# Nanobody mutants against a Sediminispirochaeta FeoA family protein

Target, a FeoA family protein from Sediminispirochaeta: MKKTLSQYRQGDIVTITRLNGSGRLKNRLMELGFRRGETISIIRYAPLKDPVEILVAGCNVSLRVEEADMIEVEPAKDQYIHAAEGECAGSL

Starting nanobody, numbered sequentially along the chain: QVQLVESGGGLVQAGGSLRLSCAASGFTGRILLDGWYRQAPGKEREFVAAIIVSGGSTYYADSVKGRFTISRDNAKNTVYLQMNSLKPEDTAVYYCAVIARPYEPGGRSPLYWGQGTQVTVSS

Predicted complex (target, then binder):
């Protein structure tokens, strides 16, 4: 089963793999700069575990669990290789 | 080129204090979030604390709340972790994490990790 944003915990950092949904939700996400490959940091859940507060593209956003379920994610890739290699494997 | 340099780790007795620093350089954009994570032998890396640069809001894992304080010097691009009332359970390699957004249009907000600094709390 593919994982969505609502299945992660405080402090997790994830990368968007797919944006599902349509209409208002998708438009709202697009206005906030969501796209495949963007990083989401999970800040906290409200006391009733709904909504979830996240950081994405510099914006602090609150999502209902239902909304978070539309965002497919994977664990964020480590980027310290990026800092050392420039255009990856060939640069030093 | 991006560099994150942690310092301030070491050996300390239980009940003691340490202050970790992470100096960020080489970023061609703005830092959005600084965080501290730790990894003890045989365990997964776990969240410790984070600060959102815009607005300065801070967040902590339950296990360190009230004992650790994250702060940031925006002029130096340096994040700190003040660790008080240290316990043997705090023994781990502590990693600085940064999420930054490049000025380049269409860029993603990559996650960067430091090399880590060892903290050892003896009983």
């Amino acid at each position: 089963m593919k994982k969505t944003l609502s299945q992660y915990r405080q402090g997790d950092i994830v990368t968007i793999t797919r944006l599902n949904g349509s209409g208002r939700l998708k438009n709202r996400l697009m206005e906030l700069g969501f796209r495949r490959g963007e990083t989401i940091s999970i800040i906290r859940y409200a006391p009733l575990k709904d909504p979830v507060e996240i950081l994405v593209a510099g914006c602090n956003v609150s999502l209902r669990v239902e909304e978070a379920d539309m965002i497919e994610v994977e664990p964020a890739k480590d980027q310290y290789i990026h800092a050392a290699e420039g255009e990856c494997a060939g640069s030093l | 080129q991006v560099q994150l340099v942690e310092s301030g780790g070491g050996l300390v007795q239980a009940g003691g204090s340490l202050r970790l620093s992470c100096a960020a350089s080489g970023f061609t954009g703005r830092i959005l979030l600084d965080g501290w994570y730790r990894q003890a032998p045989g365990k997964e890396r776990e969240f410790v604390a984070a600060i959102i640069v815009s607005g300065g809001s801070t967040y902590y894992a339950d296990s360190v709340k009230g004992r650790f304080t994250i702060s940031r010097d925006n002029a130096k691009n340096t994040v700190y972790l003040q660790m008080n009332s240290l316990k043997p359970e705090d023994t781990a390699v502590y990693y600085c994490a940064v999420i930054a957004r490049p000025y380049e249009p269409g860029g993603r907000s990559p996650l960067y990790w430091g090399q880590g600094t060892q903290v050892t709390v003896s009983s």

No structure or binding effect described here was measured; all were predicted by computation.

## R30Y/I52M/Y59D

The R30Y/I52M/Y59D mutant was predicted to bind far less well than the starting design. Originally, I52 and Y59 in CDR2 both rested against target I43, Y59 also met target R44, and R30 in CDR1 only grazed target A57. The mutant could not be placed reliably on the target, so its contacts were unknown. Replacing an aromatic ring with a carboxylate beside hydrophobic I43 may have been costly. The starting sequence remained the working design.

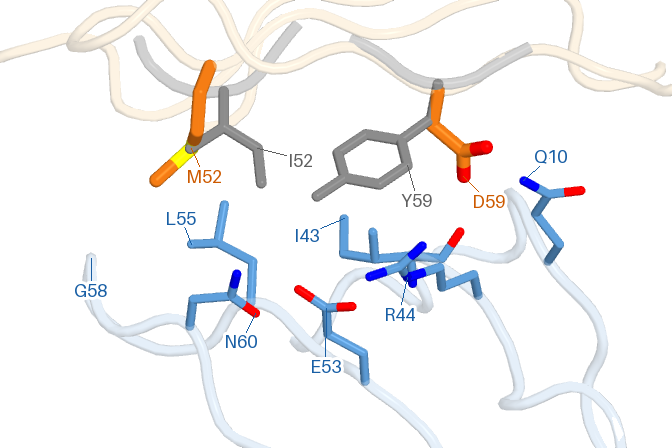
Y59D and I52M laid onto the earlier pose near target I43, R44 and L55, with old side chains gray, new ones orange and target residues blue. The close-ups each come from a single predicted structure, whose polar contacts are dashed; a bond that most other predictions lack is treated as absent in the text.

## L32V/Y59T

For predicted binding, L32V/Y59T was beneficial. In CDR1, V32 kept leucine's contact with target G58 and exchanged target A57 for L55. T59 still packed against target I43, but also hydrogen-bonded to that residue's backbone and to target Q10 and R44. Nearby binder residues S57 and T58 gained hydrogen bonds to R44 as well. Threonine offers a methyl group and a hydroxyl close to the main chain, which plausibly suited this partly polar surface. The mutant became the working design.

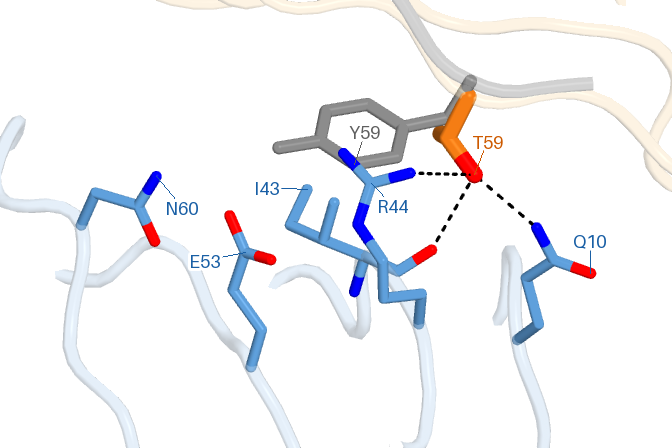
Y59T beside target Q10, I43 and R44.

## V32I/G106E/P110Q/Y112L

The prediction for V32I/G106E/P110Q/Y112L was that binding went up. I32 touched target L55 and G58 as valine had, and L112 in CDR3 preserved the contact tyrosine now made with target I81. E106 lost glycine's backbone hydrogen bond to target R35, while Q110 merely brushed target T39. Binder L4 also left I81, and S57 lost its bond to R44. These contacts did not explain the gain. All four changes were carried forward.

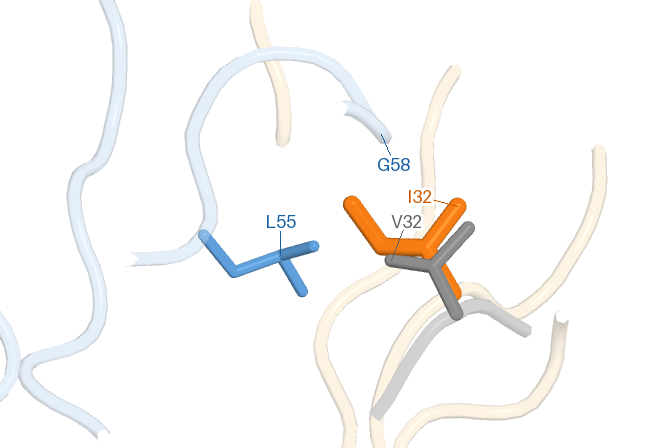
V32I beside target L55 and G58.

## S57Y/P105Y/G107Y/S109H

The S57Y/P105Y/G107Y/S109H changes seemed to do little to predicted binding. Where serine had only skirted target R44, Y57 hydrogen-bonded to R44 and E53 and packed against I43 and E53. In CDR3, H109 retained serine's hydrogen bonds to target E38 and T39 and added packing on E38 and A57. Y105 and Y107 made little or no contact, and binder R101 and R108 lost packing on target A57 and R35, respectively. Gains and losses may have cancelled, and the working design was kept.

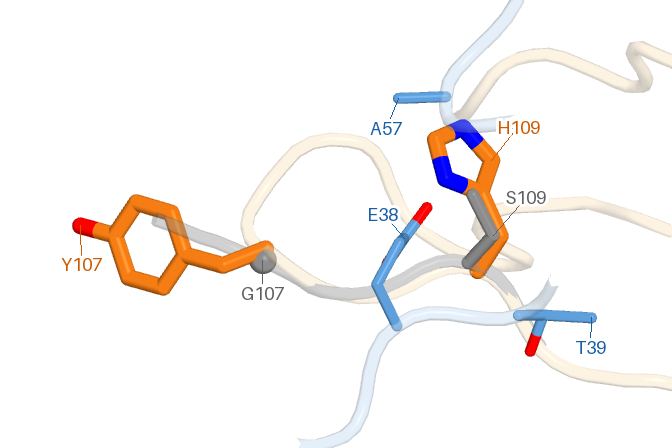
S109H and G107Y near target E38, T39 and A57.

## G55D/T59Y/R108P/L112Y

In the G55D/T59Y/R108P/L112Y mutant, the modelled interaction was greatly weakened. R108 in CDR3 had lain along target R35, G37 and E38 and hydrogen-bonded to the R36 backbone, despite the like charge of R35. Proline, short and unable to donate a hydrogen bond, touched only G37. Y59 gave up threonine's hydrogen bonds for new contacts with target L55 and N60, while binder I32 and I52 lost their packing. Y112 added target Q79, and position 55 stayed out of contact. Disruption in all three CDRs probably accounted for the drop, and no change was retained.

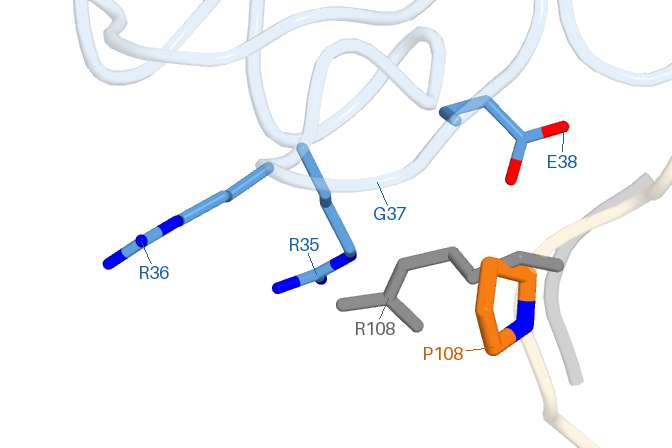
R108P beside target R35, R36, G37 and E38.

## T59Y/G107S

Taken alone, the T59Y/G107S mutant was expected to bind less tightly than the working design. Y59 packed against target Q10 and I43 but no longer hydrogen-bonded to either. Its binder neighbors T58 and Y60 also lost backbone bonds to target R44 and Q10, respectively. S107, like glycine, hardly reached target R35 and E38. The likelier cause was therefore the bulky ring at 59, which may have kept this stretch from its polar partners. The mutant was discarded.

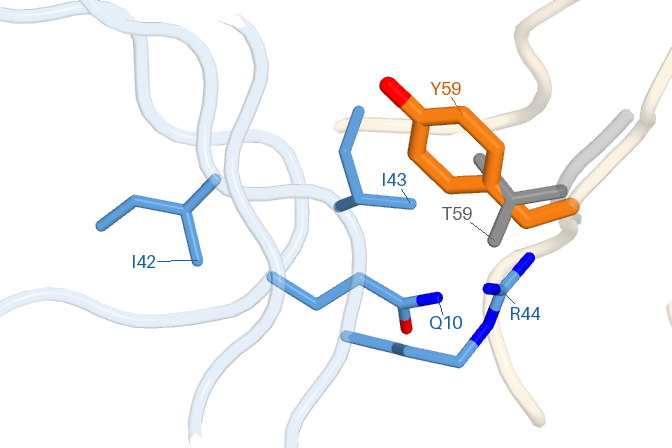
T59Y beside target Q10, I43 and R44.

## I99L/G107D/R108H

Predicted binding of the I99L/G107D/R108H mutant fell short of the working design's. L99 in CDR3 moved from target I13 to T39, surrendering a fully hydrophobic pairing. H108 packed and hydrogen-bonded at target G37 alone, whereas the longer arginine had spanned R35 to E38. Binder S109 lost its backbone bond to E38, and D107 only skimmed R35. CDR3 thus appeared less firmly seated, and the working design stood.

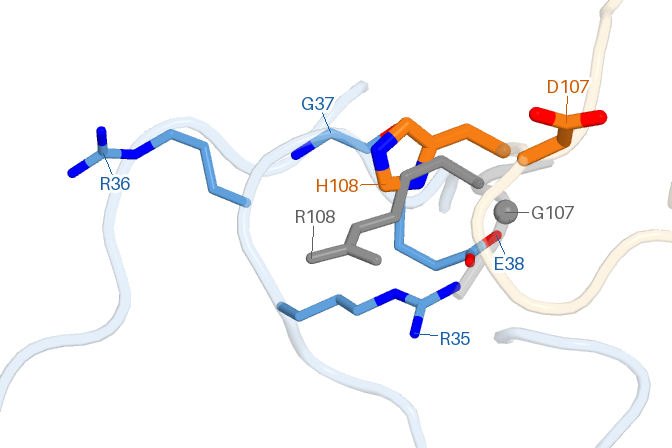
R108H and G107D near target R35, R36, G37 and E38.

## E106W/S109T

As far as computed binding went, E106W/S109T was detrimental. Serine's backbone had hydrogen-bonded to target E38 and T39. T109 lost both bonds, although it kept a side-chain bond to E38 and packed against T39. Binder R108 slipped off target R35 and E38, and I32 off G58. W106 found no stable partner in place of glutamate's marginal contact with R35. Branching next to the main chain at 109 may have hindered close approach to the target strand. Neither change was kept.

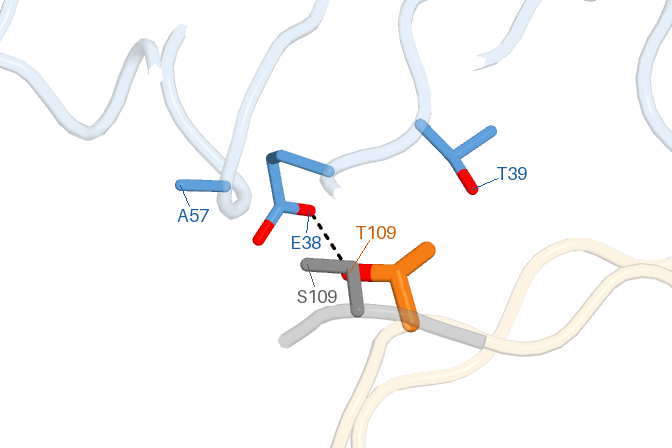
S109T beside target E38, T39 and A57.

## L33F/G107K/L112F

For L33F/G107K/L112F, the prediction was an increase in binding. L33 in CDR1 had reached only target L55, whereas F33 covered S41, I43 and L55. A broad nonpolar ring is well suited to lying across such largely hydrophobic strand residues. Binder I99 added target T39 to its I13 contact, F112 stayed on target I81, and K107 scarcely met target E38. The wider coverage by F33 was the most evident explanation, though it was not tested separately. This mutant became the working design.

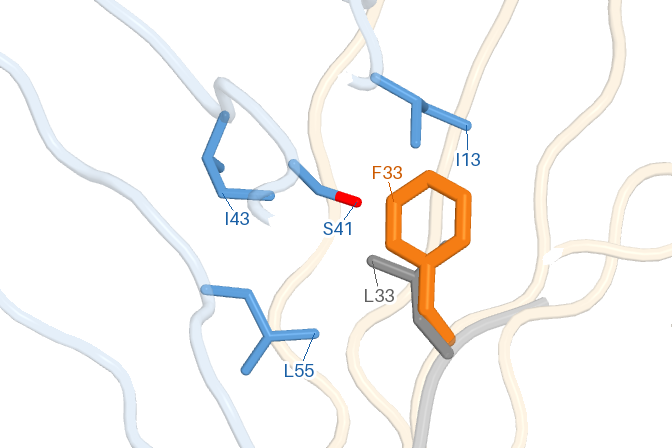
L33F beside target S41, I43 and L55.

## I99V/R101K/L111Y

The I99V/R101K/L111Y changes seemed to hurt predicted binding. V99 preserved the contacts with target I13 and T39, but K101 lost arginine's packing on target A57. Y111 in CDR3 extended from I13 to target A76 and D78 and formed a main-chain hydrogen bond with Q79. Meanwhile, framework W113 lost its hydrogen bond to D78. The losses at 101 and 113 may have outweighed the added surface, and the mutant was set aside.

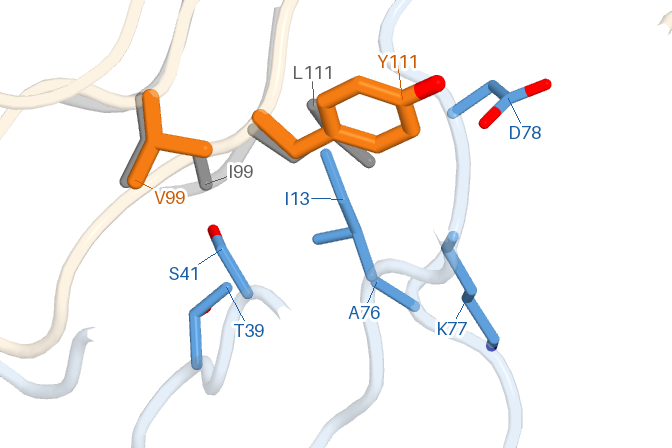
L111Y and I99V near target I13, T39, A76 and D78.

## L111M/F112Y

In the L111M/F112Y mutant, the interaction was computed to be weaker. M111 kept target I13 and, like tyrosine before it, added A76, D78 and the main-chain bond with Q79. Y112 packed against target Q79 instead of I81. Giving up a hydrophobic partner for a polar one could have been the cost, although the two changes were not separated. The working design was unchanged.

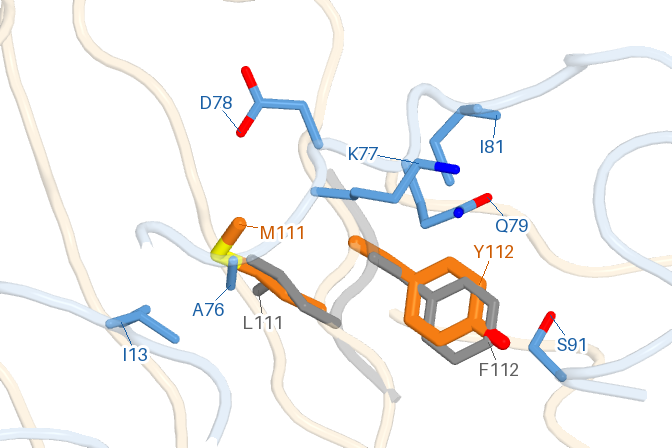
L111M and F112Y near target I13, D78, Q79 and I81.

## R108K/L111V/F112G

The R108K/L111V/F112G mutant was expected to bind far less tightly than the working design. K108 kept the positive charge but touched only target G37, suggesting that charge alone could not replace arginine's flat, hydrogen-bonding guanidinium group. G112 had no side chain to cover target I81. V111 retained target I13 and gained the Q79 main-chain bond, but the nanobody shifted on the target and S109 lost its backbone bond to E38. None of the changes was adopted.

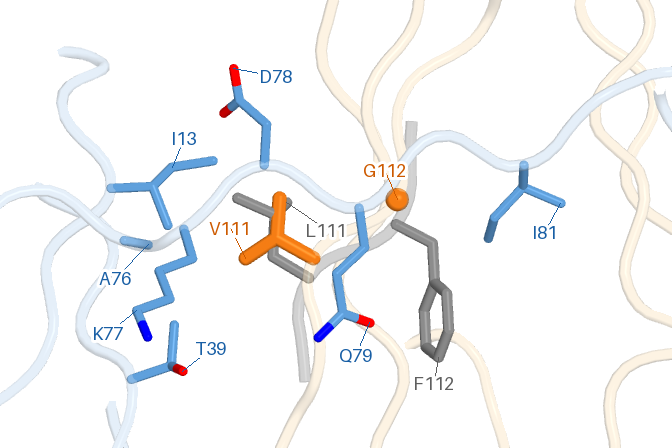
L111V and F112G near target I13, Q79 and I81.

## I52V/S109G/F112R

Modelled binding of the I52V/S109G/F112R mutant paralleled that of the working design. V52 exchanged target I43 for L55. G109 lost the side-chain bond to target E38 but kept both backbone bonds, implying that serine's hydroxyl was dispensable here. R112 left target I81 to pack against and hydrogen-bond with Y80, which may have compensated, and binder L111 gained target A76. With no clear advantage, the working design was retained.

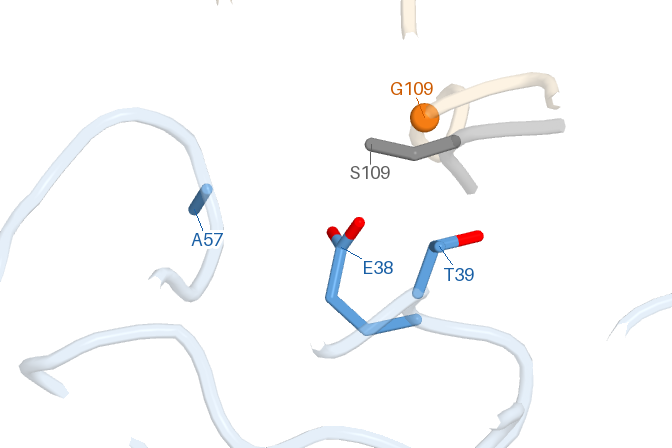
S109G beside target E38, T39 and A57.

## I32L/F33L/T59Y/F112Y

For predicted binding, I32L/F33L/T59Y/F112Y was unfavorable. These changes restored four starting residues. L32 lost target L55, L33 lost target S41 and I43, and Y59 packed against target I43 and R44 without threonine's hydrogen bonds. Y112 added target Q79 to I81, and binder L111 gained the Q79 main-chain bond. Those additions apparently did not offset the thinner CDR1 and CDR2 contacts, and the reversions were dropped.

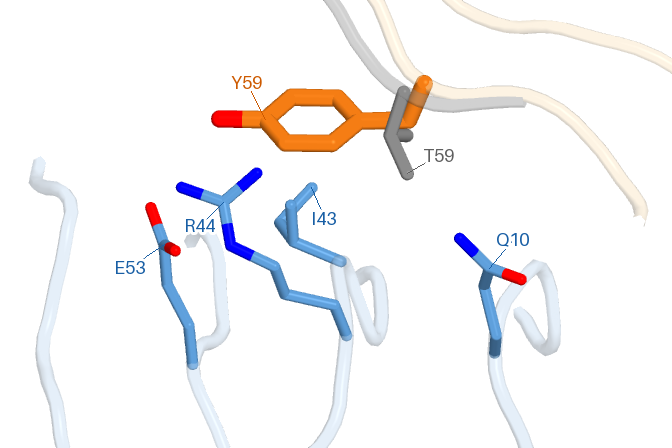
T59Y near target Q10, I43, R44 and E53.

## K107R/L111F

The prediction for K107R/L111F was that binding stayed about level. R107 had no lasting contact, where lysine had only grazed target E38. F111 kept target I13 and added A76 and the Q79 main-chain bond. Binder F112 gained packing on Q79, and W113 bonded to target D78 through its backbone instead of its side chain. Extra contacts around 111 again brought no evident benefit, and the working design stayed in place.

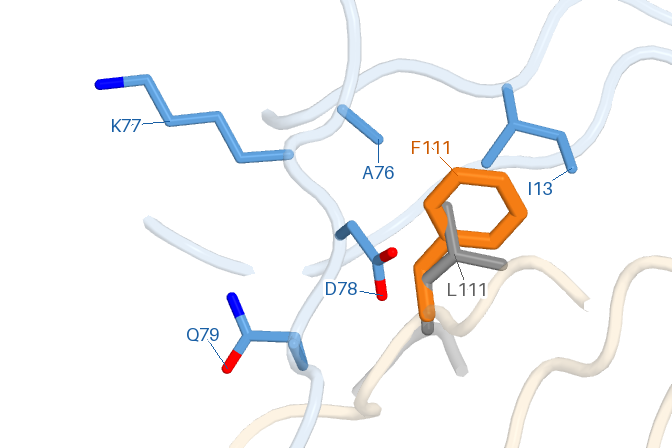
L111F beside target I13, A76 and Q79.

## T59S/R101E/R108Y/S109Y

The T59S/R101E/R108Y/S109Y changes appeared to impair predicted binding. S59 kept the bond to the target I43 backbone but lost the Q10 bond and the I43 packing, consistent with a role for threonine's methyl group. E101 no longer touched target A57. Y108 reproduced arginine's contacts, and Y109 kept both backbone bonds while trading the side-chain bond to target E38 for packing on A57. Binder I32 and I99 lost target G58 and T39, respectively. The decline could not be assigned to one change, and none was carried forward.

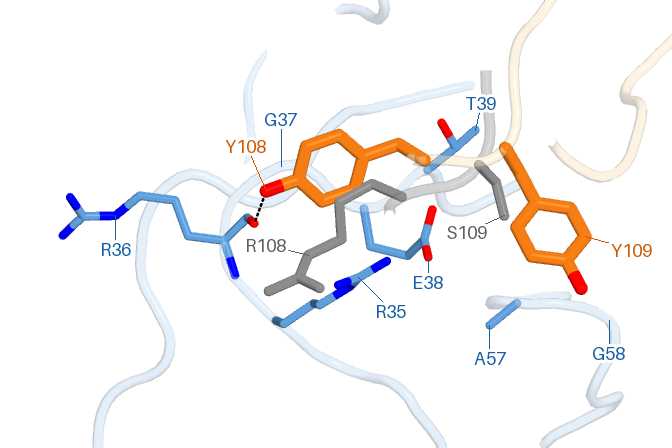
R108Y and S109Y near target R35 to T39 and A57.

## F33Y/S57K/S109L/F112I

In the F33Y/S57K/S109L/F112I mutant, the predicted interaction was much weaker. Y33 and I112 preserved the contacts of the phenylalanines they replaced, and position 57 remained peripheral. L109, however, lost every hydrogen bond to target E38 and T39 and merely packed against T39. Binder I32, I99 and R108 also lost target G58, T39 and R35, respectively. Detachment at 109 was a plausible cause, though a poorly accommodated hydroxyl at 33 could not be excluded. The mutant was not adopted.

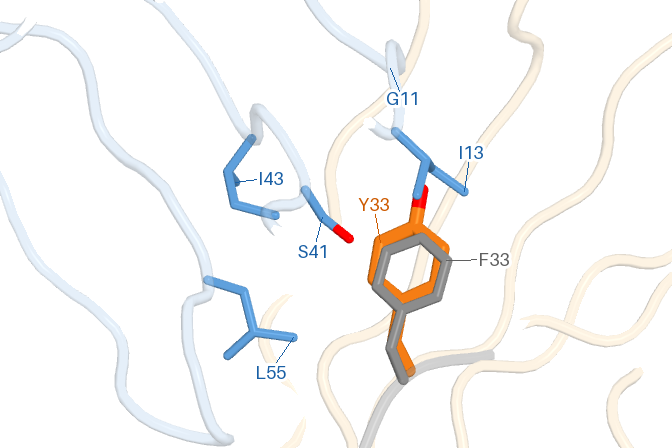
F33Y beside target S41, I43 and L55.

## T58I/I99L

The T58I/I99L mutant was expected to bind less tightly than the working design. I58 in CDR2 lost the backbone hydrogen bond to target R44, and adjacent T59 lost its bond to the target I43 backbone. L99 kept target T39 but again failed to pack against I13, suggesting that side-chain shape mattered at this position even between isomers. The working design was retained.

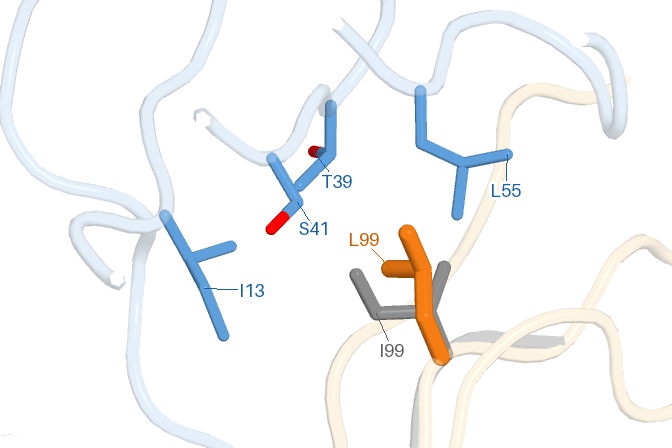
I99L near target I13, T39 and L55.

## Final design and target preferences

The best design overall was the working design established by L33F/G107K/L112F: QVQLVESGGGLVQAGGSLRLSCAASGFTGRIIFDGWYRQAPGKEREFVAAIIVSGGSTTYADSVKGRFTISRDNAKNTVYLQMNSLKPEDTAVYYCAVIARPYEPEKRSQLFWGQGTQVTVSS

It differed from the start by L32I/L33F/Y59T/G106E/G107K/P110Q/Y112F and was predicted to bind far better, with a confidently modelled interface.

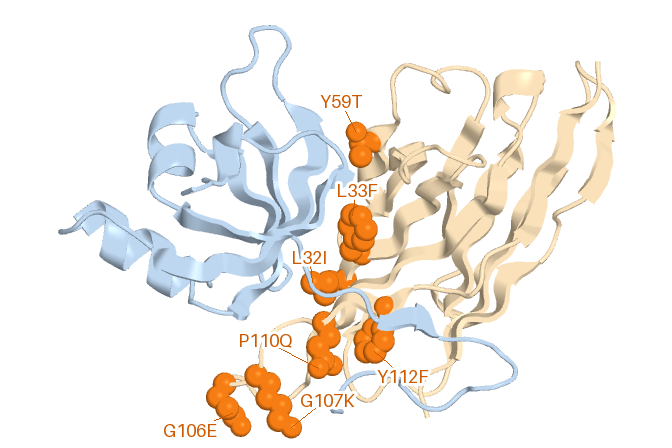
The final complex, with the target pale blue, the binder pale orange and side chains that differ from the start as orange spheres.

Because changes were always combined, preferences at single positions remained inferences. The predictions favored hydrophobic cover for the target's strands: isoleucine at binder 32 against L55 and G58, phenylalanine at 33 across S41, I43 and L55, and isoleucine at 99 with leucine at 111 against I13. Target I81 was served well by leucine or phenylalanine at 112, although an arginine reaching Y80 was tolerated. Unchanged framework residues completed the interface, with Y37 and F47 at target G11 and R45 and W113 at target Y80.

At the polar sites, the predictions favored threonines at binder 58 and 59, supporting hydrogen bonds to target Q10, I43 and R44. They also favored arginine at 108 along target R35 to E38, and a residue at 109 that preserved backbone bonds to E38 and T39, as serine, glycine and histidine did.

The changes to avoid, on these predictions, were tyrosine at 59, leucine at 99, threonine or leucine at 109, and residues at 108 that reached only target G37. Mutants that replaced R101 and lost target A57 also fared worse. Added bulk at 57 or 111 brought more contacts but no predicted gain, so preserving the existing hydrogen bonds and hydrophobic pairings appeared to matter more than enlarging the interface.